# Fitting a nanobody to an Imm50 family immunity protein

This site on an Imm50 family immunity protein from Comamonadaceae mixes hydrophobic side chains with acidic groups and exposed loop backbone. Covering nonpolar surface is generally favorable, but taking water away from polar groups has a cost, and a binder must balance the two.

Target sequence: MVEVAKNWLEILTDGSAAVKAIYGDLVPKLNNLEFHELIVHQDGPRVSLRFDLAEFPSQPPKKWLIAGANKVQISLMLVSVCDLKICGIKTDAKIDLNIERRGGCINAWGGCDGFDFSLQAEFLMLNSISAYRDDIM

Starting nanobody: QVQLQESGGGLVQSGGSLRLSCAASRNISNFKLTGWYRQAPGNQRELVASIVSKDLVIYVDSVKGRFTISRDIAENTVYLQMNSLNPEDTAVYYCKGTEYKSGKREHYWGKGTQVTVSS

Computed backbone of the complex, before any changes:
Amino acid sequence: MVEVAKNWLEILTDGSAAVKAIYGDLVPKLNNLEFHELIVHQDGPRVSLRFDLAEFPSQPPKKWLIAGANKVQISLMLVSVCDLKICGIKTDAKIDLNIERRGGCINAWGGCDGFDFSLQAEFLMLNSISAYRDDIM
Amino acid sequence: QVQLQESGGGLVQSGGSLRLSCAASRNISNFKLTGWYRQAPGNQRELVASIVSKDLVIYVDSVKGRFTISRDIAENTVYLQMNSLNPEDTAVYYCKGTEYKSGKREHYWGKGTQVTVSS
């Protein structure tokens, strides 16, 4: 029997509580992400993805409001990676990221015109979630 | 071919401790990941803890602070120290090792050891 997760928060081995504390019942979409970083760690092997979410929470933490934050950035880590493919490179990339789990296998892929990647992993983890102010809004 | 053999399971009272061992038939330093999983009757096999890199260990929330995974390369063994056990920890515990060979990921499982926690 193959279990299929409903959303990417259900796939997280660690960190879903932190996201839920910020977004409540909303699962932030992984569409139209402002993509910043893809790092391959041979130790693991692991892949880290860092990007801004398109959605800002409706009831953000008070410290974010006081700081005037208008962007939420997360870093995800895929652990026990194989079949990694990266094609192209692009600055200022807005990507759609897809993550699904079937049994013990996580497939992650994403990209935009001129940049895409795909990989397979065993675990998905939240490295960090933070907020900052981007003045170019 | 790698063989993994668990030991140390048994019956223990709530609040008690057990130490599980997983002996490997060859050098565990070749495993990129080593971990413990468990399966209670009627449930899917679930992660408990895994050493996933040289300096990264993951635990599921239900065992954090109570369980500790470790390995002894000289003894070719992976351990799971389980403290403050409760009846919800009752399950068959499996050892898993993961190798990367020729660009492919290969998983090896032990046969399992029963842990039963009585109230």

Numbering runs sequentially along each chain, without an antibody scheme. All structures and outcomes here are computed predictions, untested by experiment. Each candidate modifies the running best, initially the starting nanobody, and its changes are kept only if it comes out ahead.

## The binding loops around target S80 and E122

Candidate 1 combines D55→H in the binder's CDR2 loop with T98→S and H107→F in CDR3, and comes out behind in the prediction. A like-charge pairing with target D43 disappears and F107 reaches target G104, but binder L33 loses target S80 and F123. That lost packing may outweigh the gains.

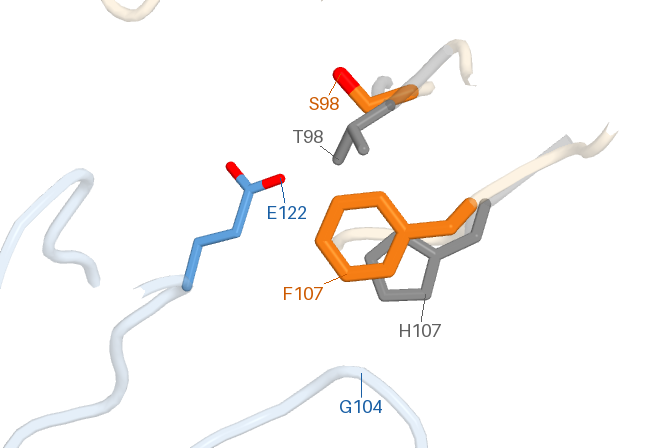
H107→F and T98→S near target G104 and E122, with old side chains gray, new ones orange and target residues blue. Here and below, any dashes link polar atoms that lie close in one sampled model; some don't hold up in repeat predictions, and the text doesn't count them.

Candidate 2, K32→T in CDR1 with Y100→S in CDR3, is predicted to bind more weakly. Y100 lies against target P45 and V81 and hydrogen-bonds to S80 and V81. Serine, probably too short, keeps none of this.

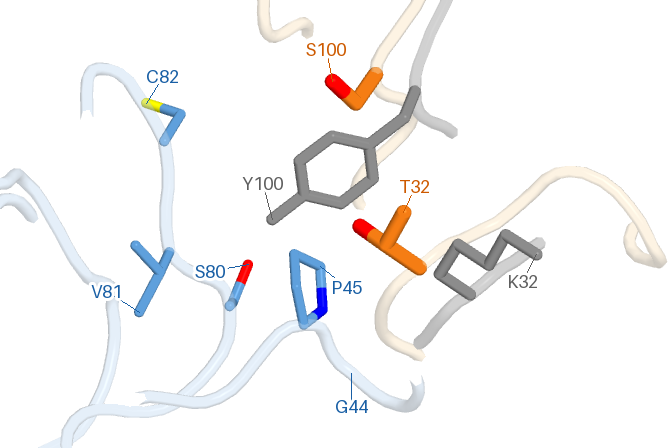
Y100→S and K32→T beside target P45, S80 and V81.

In candidate 3, L33→M in CDR1 and R105→A in CDR3 are predicted to weaken binding. Methionine keeps leucine's partners, so the likelier cost is arginine's lost hydrogen bond to the target S80 backbone.

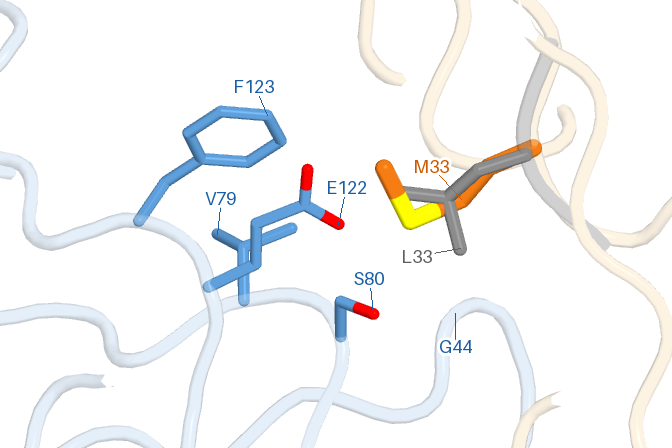
L33→M near target S80 and F123.

Candidate 4 joins K32→L and L33→Y to K96→R in CDR3, and is predicted to be deleterious. Arginine preserves the salt bridge to target E122. Tyrosine hydrogen-bonds to the backbone of target G44 and S80 but gives up F123, perhaps a poor trade for hydrophobic contact.

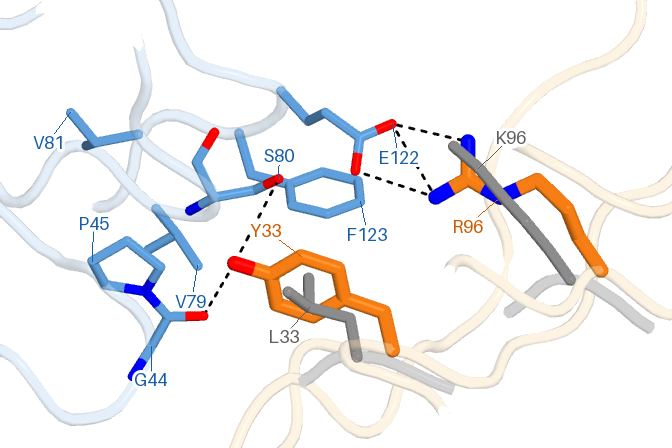
L33→Y and K96→R near target G44, S80, E122 and F123.

Candidate 5, D55→T with R105→F, falls far behind in the prediction. It removes both the charge near target D43 and the arginine that bonds to target S80. The complex cannot be modelled reliably, so contacts offer no explanation.

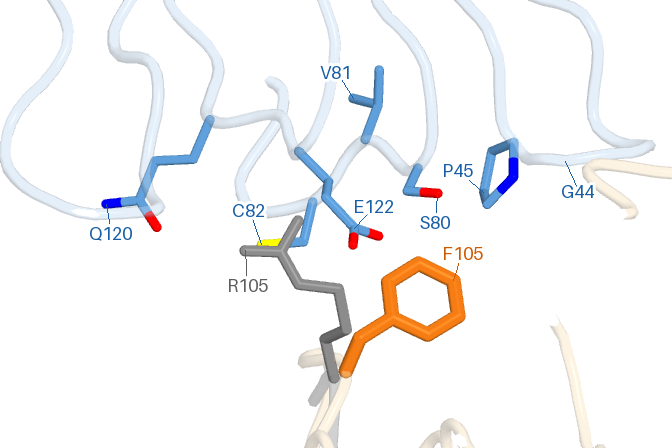
R105→F with target S80, C82 and E122.

Candidate 6 carries K32→T, V52→Y in CDR2 and R105→M, and is predicted to bind much more weakly. V52 rests on target V79 and F123, where tyrosine might be too bulky, but the new placement is too uncertain to tell.

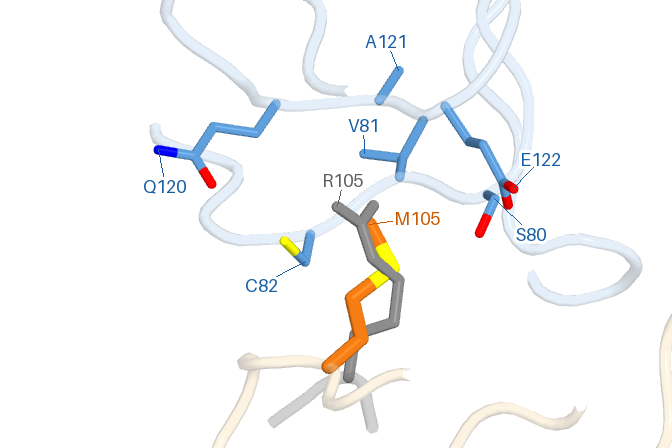
R105→M with target S80, C82 and E122.

## The target strands and their neighboring loops

Candidate 7 makes S53→Q and I58→Y in CDR2 along with K96→N, and comes out behind in the prediction. Binder position 58 shifts from target F123 to V79, and Q53 bonds to the target G44 backbone. Neutral asparagine cannot keep the salt bridge to target E122, one plausible cost among several.

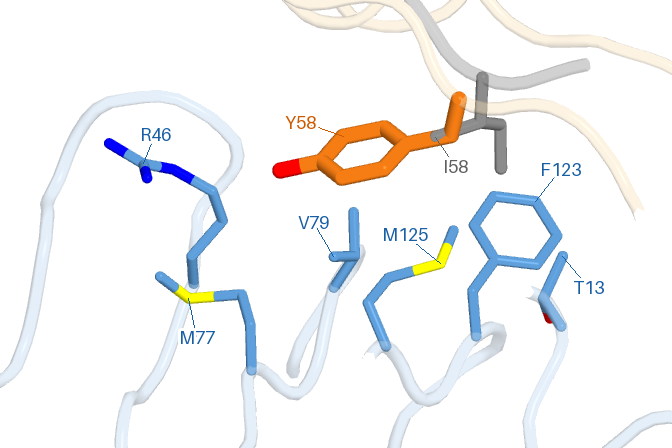
I58→Y near target V79, F123 and M125.

Candidate 8, T98→S with H107→L, is predicted to be neutral. Leucine lies against target E122 as histidine does, and T98 has little contact to lose. Binder L33 disengages as in candidate 1, so that loss need not be harmful by itself.

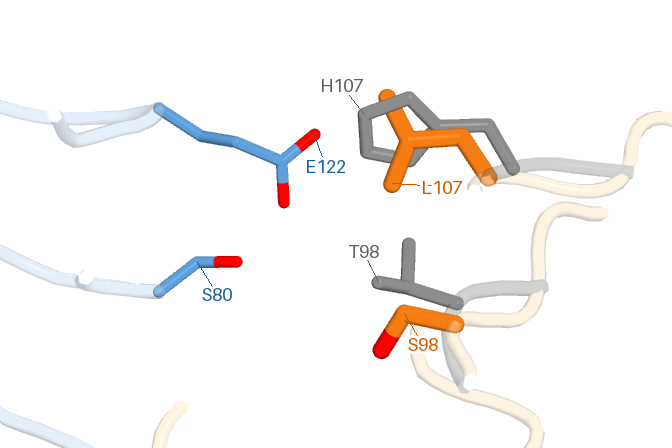
H107→L and T98→S near target S80 and E122.

With V52→Q and Y100→F, candidate 9 is predicted to bind more weakly. Glutamine keeps valine's partners. Phenylalanine still meets target P45 but loses the hydrogen bonds to S80 and V81, suggesting that tyrosine's hydroxyl is useful in this arrangement.

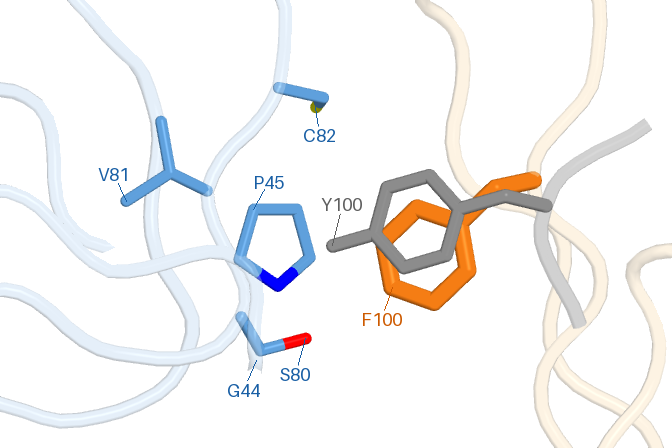
Y100→F beside target P45, S80 and V81.

Candidate 10 combines L33→S, T98→Y and Y100→E, and comes out level in the prediction. E100 only grazes target C82, while S33 hydrogen-bonds to target E122 and Y98 leans against it. These gains may offset the loss of Y100's contacts.

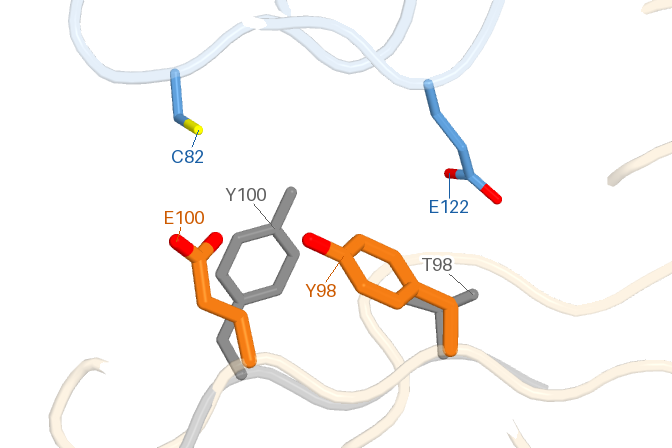
Y100→E and T98→Y near target C82 and E122.

Candidate 11 pairs L33→T with R105→F and is predicted to bind more tightly, becoming the running best. Binder position 33 leaves target S80 and F123 to hydrogen-bond with E122. F105 exchanges arginine's backbone hydrogen bond for broad packing on target C82, C105, Q120, A121 and E122, while binder S53 and K54 lose their contacts with target D43.

A small hydroxyl suits a carboxylate, and a flat ring can cover both nonpolar residues and the carbon stems of polar ones. Yet R105→F also appears in candidate 5, so the credit belongs to the pair.

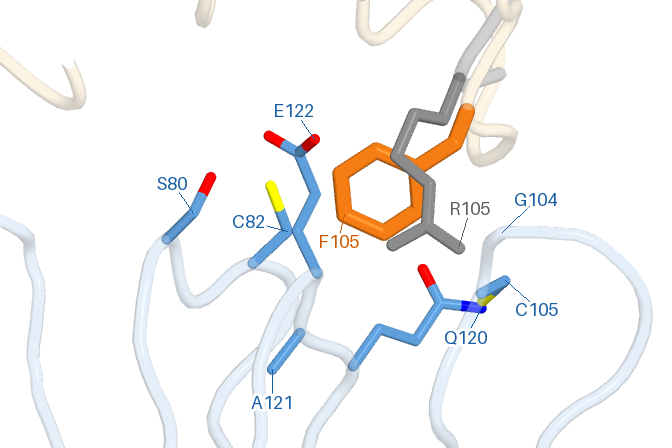
R105→F among target C82, C105, Q120, A121 and E122.

## The CDR2 and CDR3 sides of the interface

Candidate 12 adds V52→N, I58→Y and, in CDR3, G103→N, and is predicted to weaken binding greatly. In the running best, V52 covers target G44, V79 and S80, and I58 meets target F123. Disturbing this packing may be costly, but no dependable structure emerges to show it.

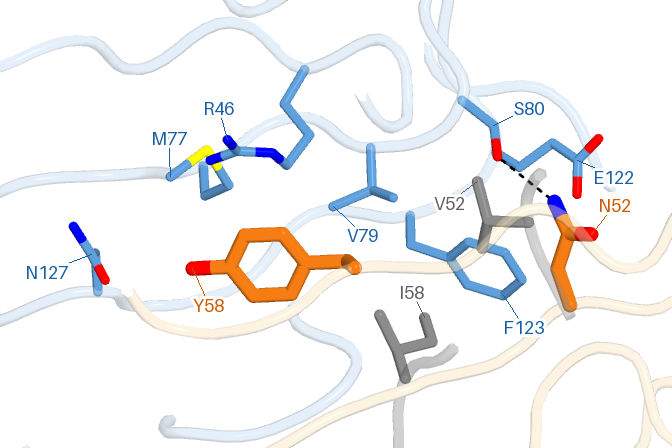
V52→N and I58→Y with target V79, S80 and F123.

Candidate 13, with D55→Y, I58→Y and F105→Y, comes out behind in the prediction. Y105 gains a hydrogen bond to the target S80 backbone but loses Q120. Y58 again abandons target F123, as in candidate 7, hinting that isoleucine fits there better.

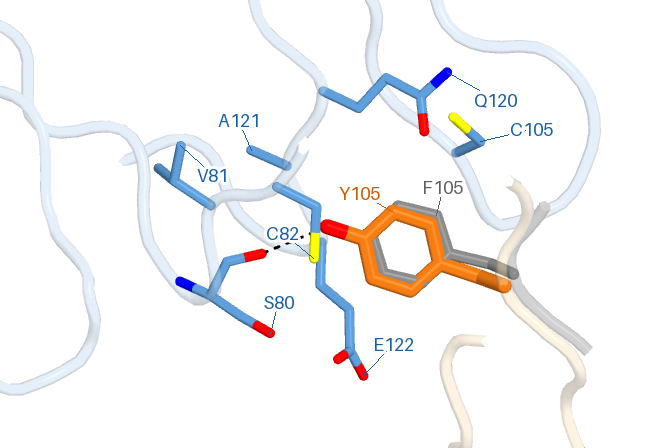
F105→Y near target S80, C82, Q120 and E122.

Candidate 14 makes H107→F alone and is predicted to strengthen binding, so the change is kept. Histidine's hydrogen bond to the target G104 backbone gives way to a ring lying across both G104 and E122. Broader nonpolar contact seems worth more here than that bond. Candidate 1 includes the same change, but with different companions and without T33 and F105.

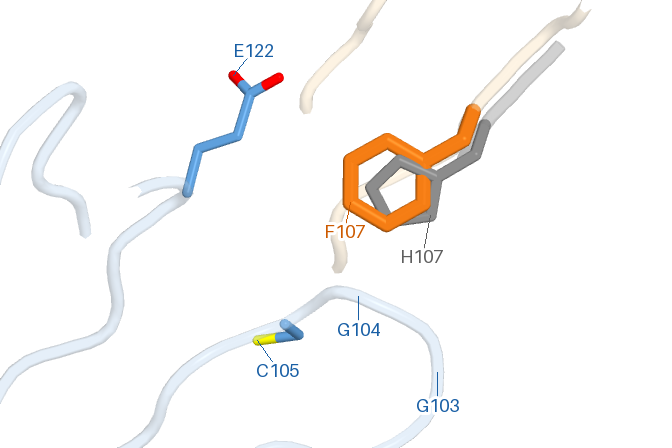
H107→F beside target G104 and E122.

In candidate 15, K32→V, I58→M and T98→H are predicted to be strongly deleterious. All three replaced residues now make contact: K32 with target S80 and C82, I58 with target V79, F123 and M125, and T98 through a hydrogen bond to target E122. The new complex is too uncertain to apportion blame.

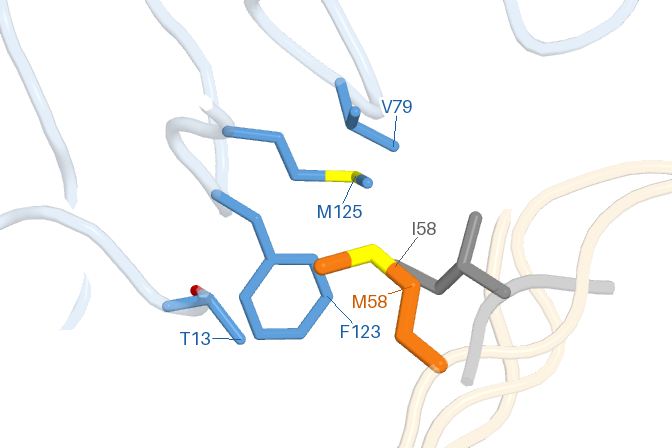
I58→M with target V79, F123 and M125.

Candidate 16 combines T33→D, Y100→I and F107→H, and lands far behind in the prediction. D33 bonds to target S80 but puts a negative charge beside target E122, which probably repels it. I100 loses tyrosine's hydrogen bond to target Q120 and most of its contact with C82. H107 bonds to target E122, yet reverses the previous favorable change.

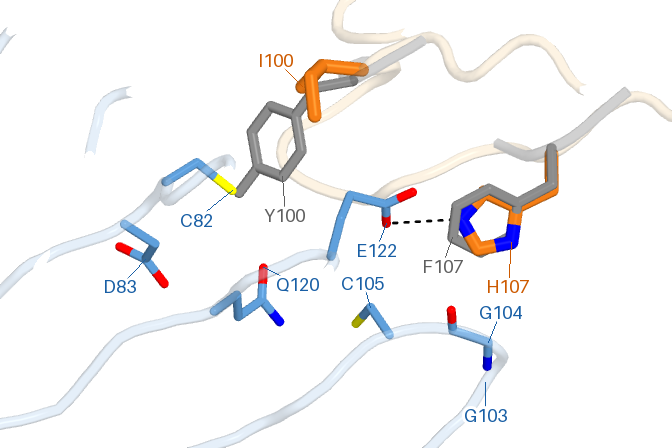
F107→H and Y100→I near target C82, G104, Q120 and E122.

## The edge at target D43 and R46

Candidate 17, D55→H alone, is predicted to leave binding about unchanged. Either side chain only brushes target D43, so there is probably little repulsion to relieve.

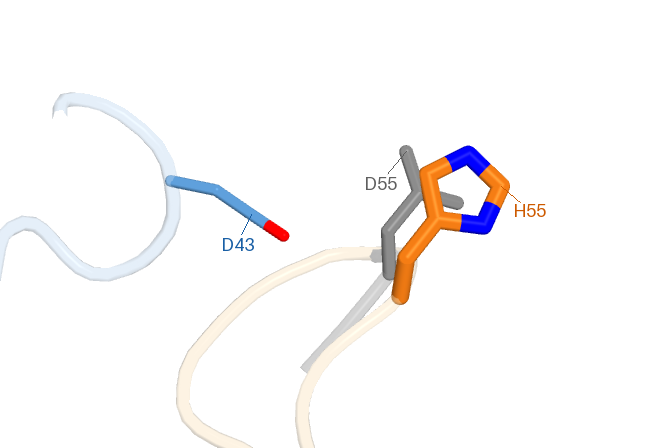
D55→H near target D43.

Candidate 18 combines T34→I in CDR1 with D55→H and L56→Y in CDR2, and comes out ahead in the prediction, so all three are kept. Leucine touches target D43 and R46, whereas tyrosine rests on R46 alone, and aromatic rings generally pair well with arginine. Binder V52 also regains target F123 while releasing G44 and S80. Since D55→H alone is neutral, Y56 is a plausible contributor, although I34, with no stable target contact, could act indirectly.

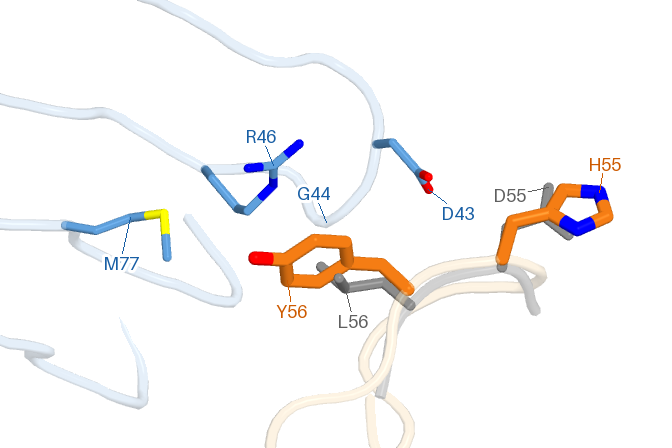
L56→Y and D55→H near target D43 and R46.

## The whole interface

Candidate 18 is the overall best and comes out far ahead of the start in the prediction, with a confidently modelled interface. It carries L33→T, T34→I, D55→H, L56→Y, R105→F and H107→F.

Final sequence: QVQLQESGGGLVQSGGSLRLSCAASRNISNFKTIGWYRQAPGNQRELVASIVSKHYVIYVDSVKGRFTISRDIAENTVYLQMNSLNPEDTAVYYCKGTEYKSGKFEFYWGKGTQVTVSS

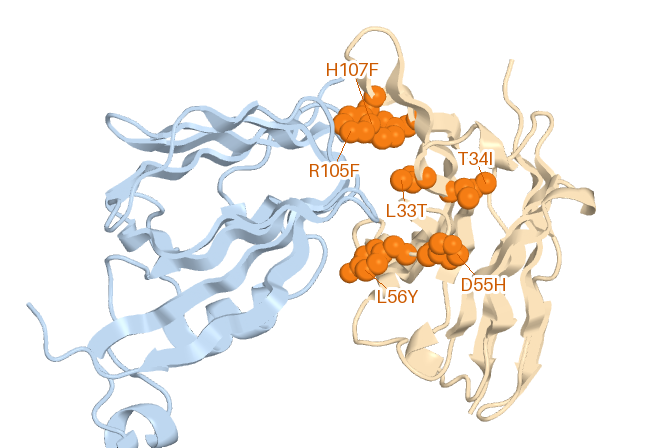
The final complex, with the target pale blue, the binder pale orange and side chains that differ from the start as orange spheres.

The predictions favor a binder that surrounds target E122 with complementary partners: a positive charge at binder position 96 and small hydroxyl side chains at 33 and 98. Beside these, they favor phenylalanines at 105 and 107 to cover the target surface around C82, G104 and A121, with binder Y100 bonding to target Q120.

On the other side, the favored design keeps aliphatic L47, V52 and I58 against target F123 and places an aromatic residue at 56 against target R46. The predictions argue against an acid at binder position 33, loss of the charge at 96, and bulkier or more polar replacements at 52 and 58. Most of these preferences come from combined changes, and only the predicted benefit of F107 is shown in isolation.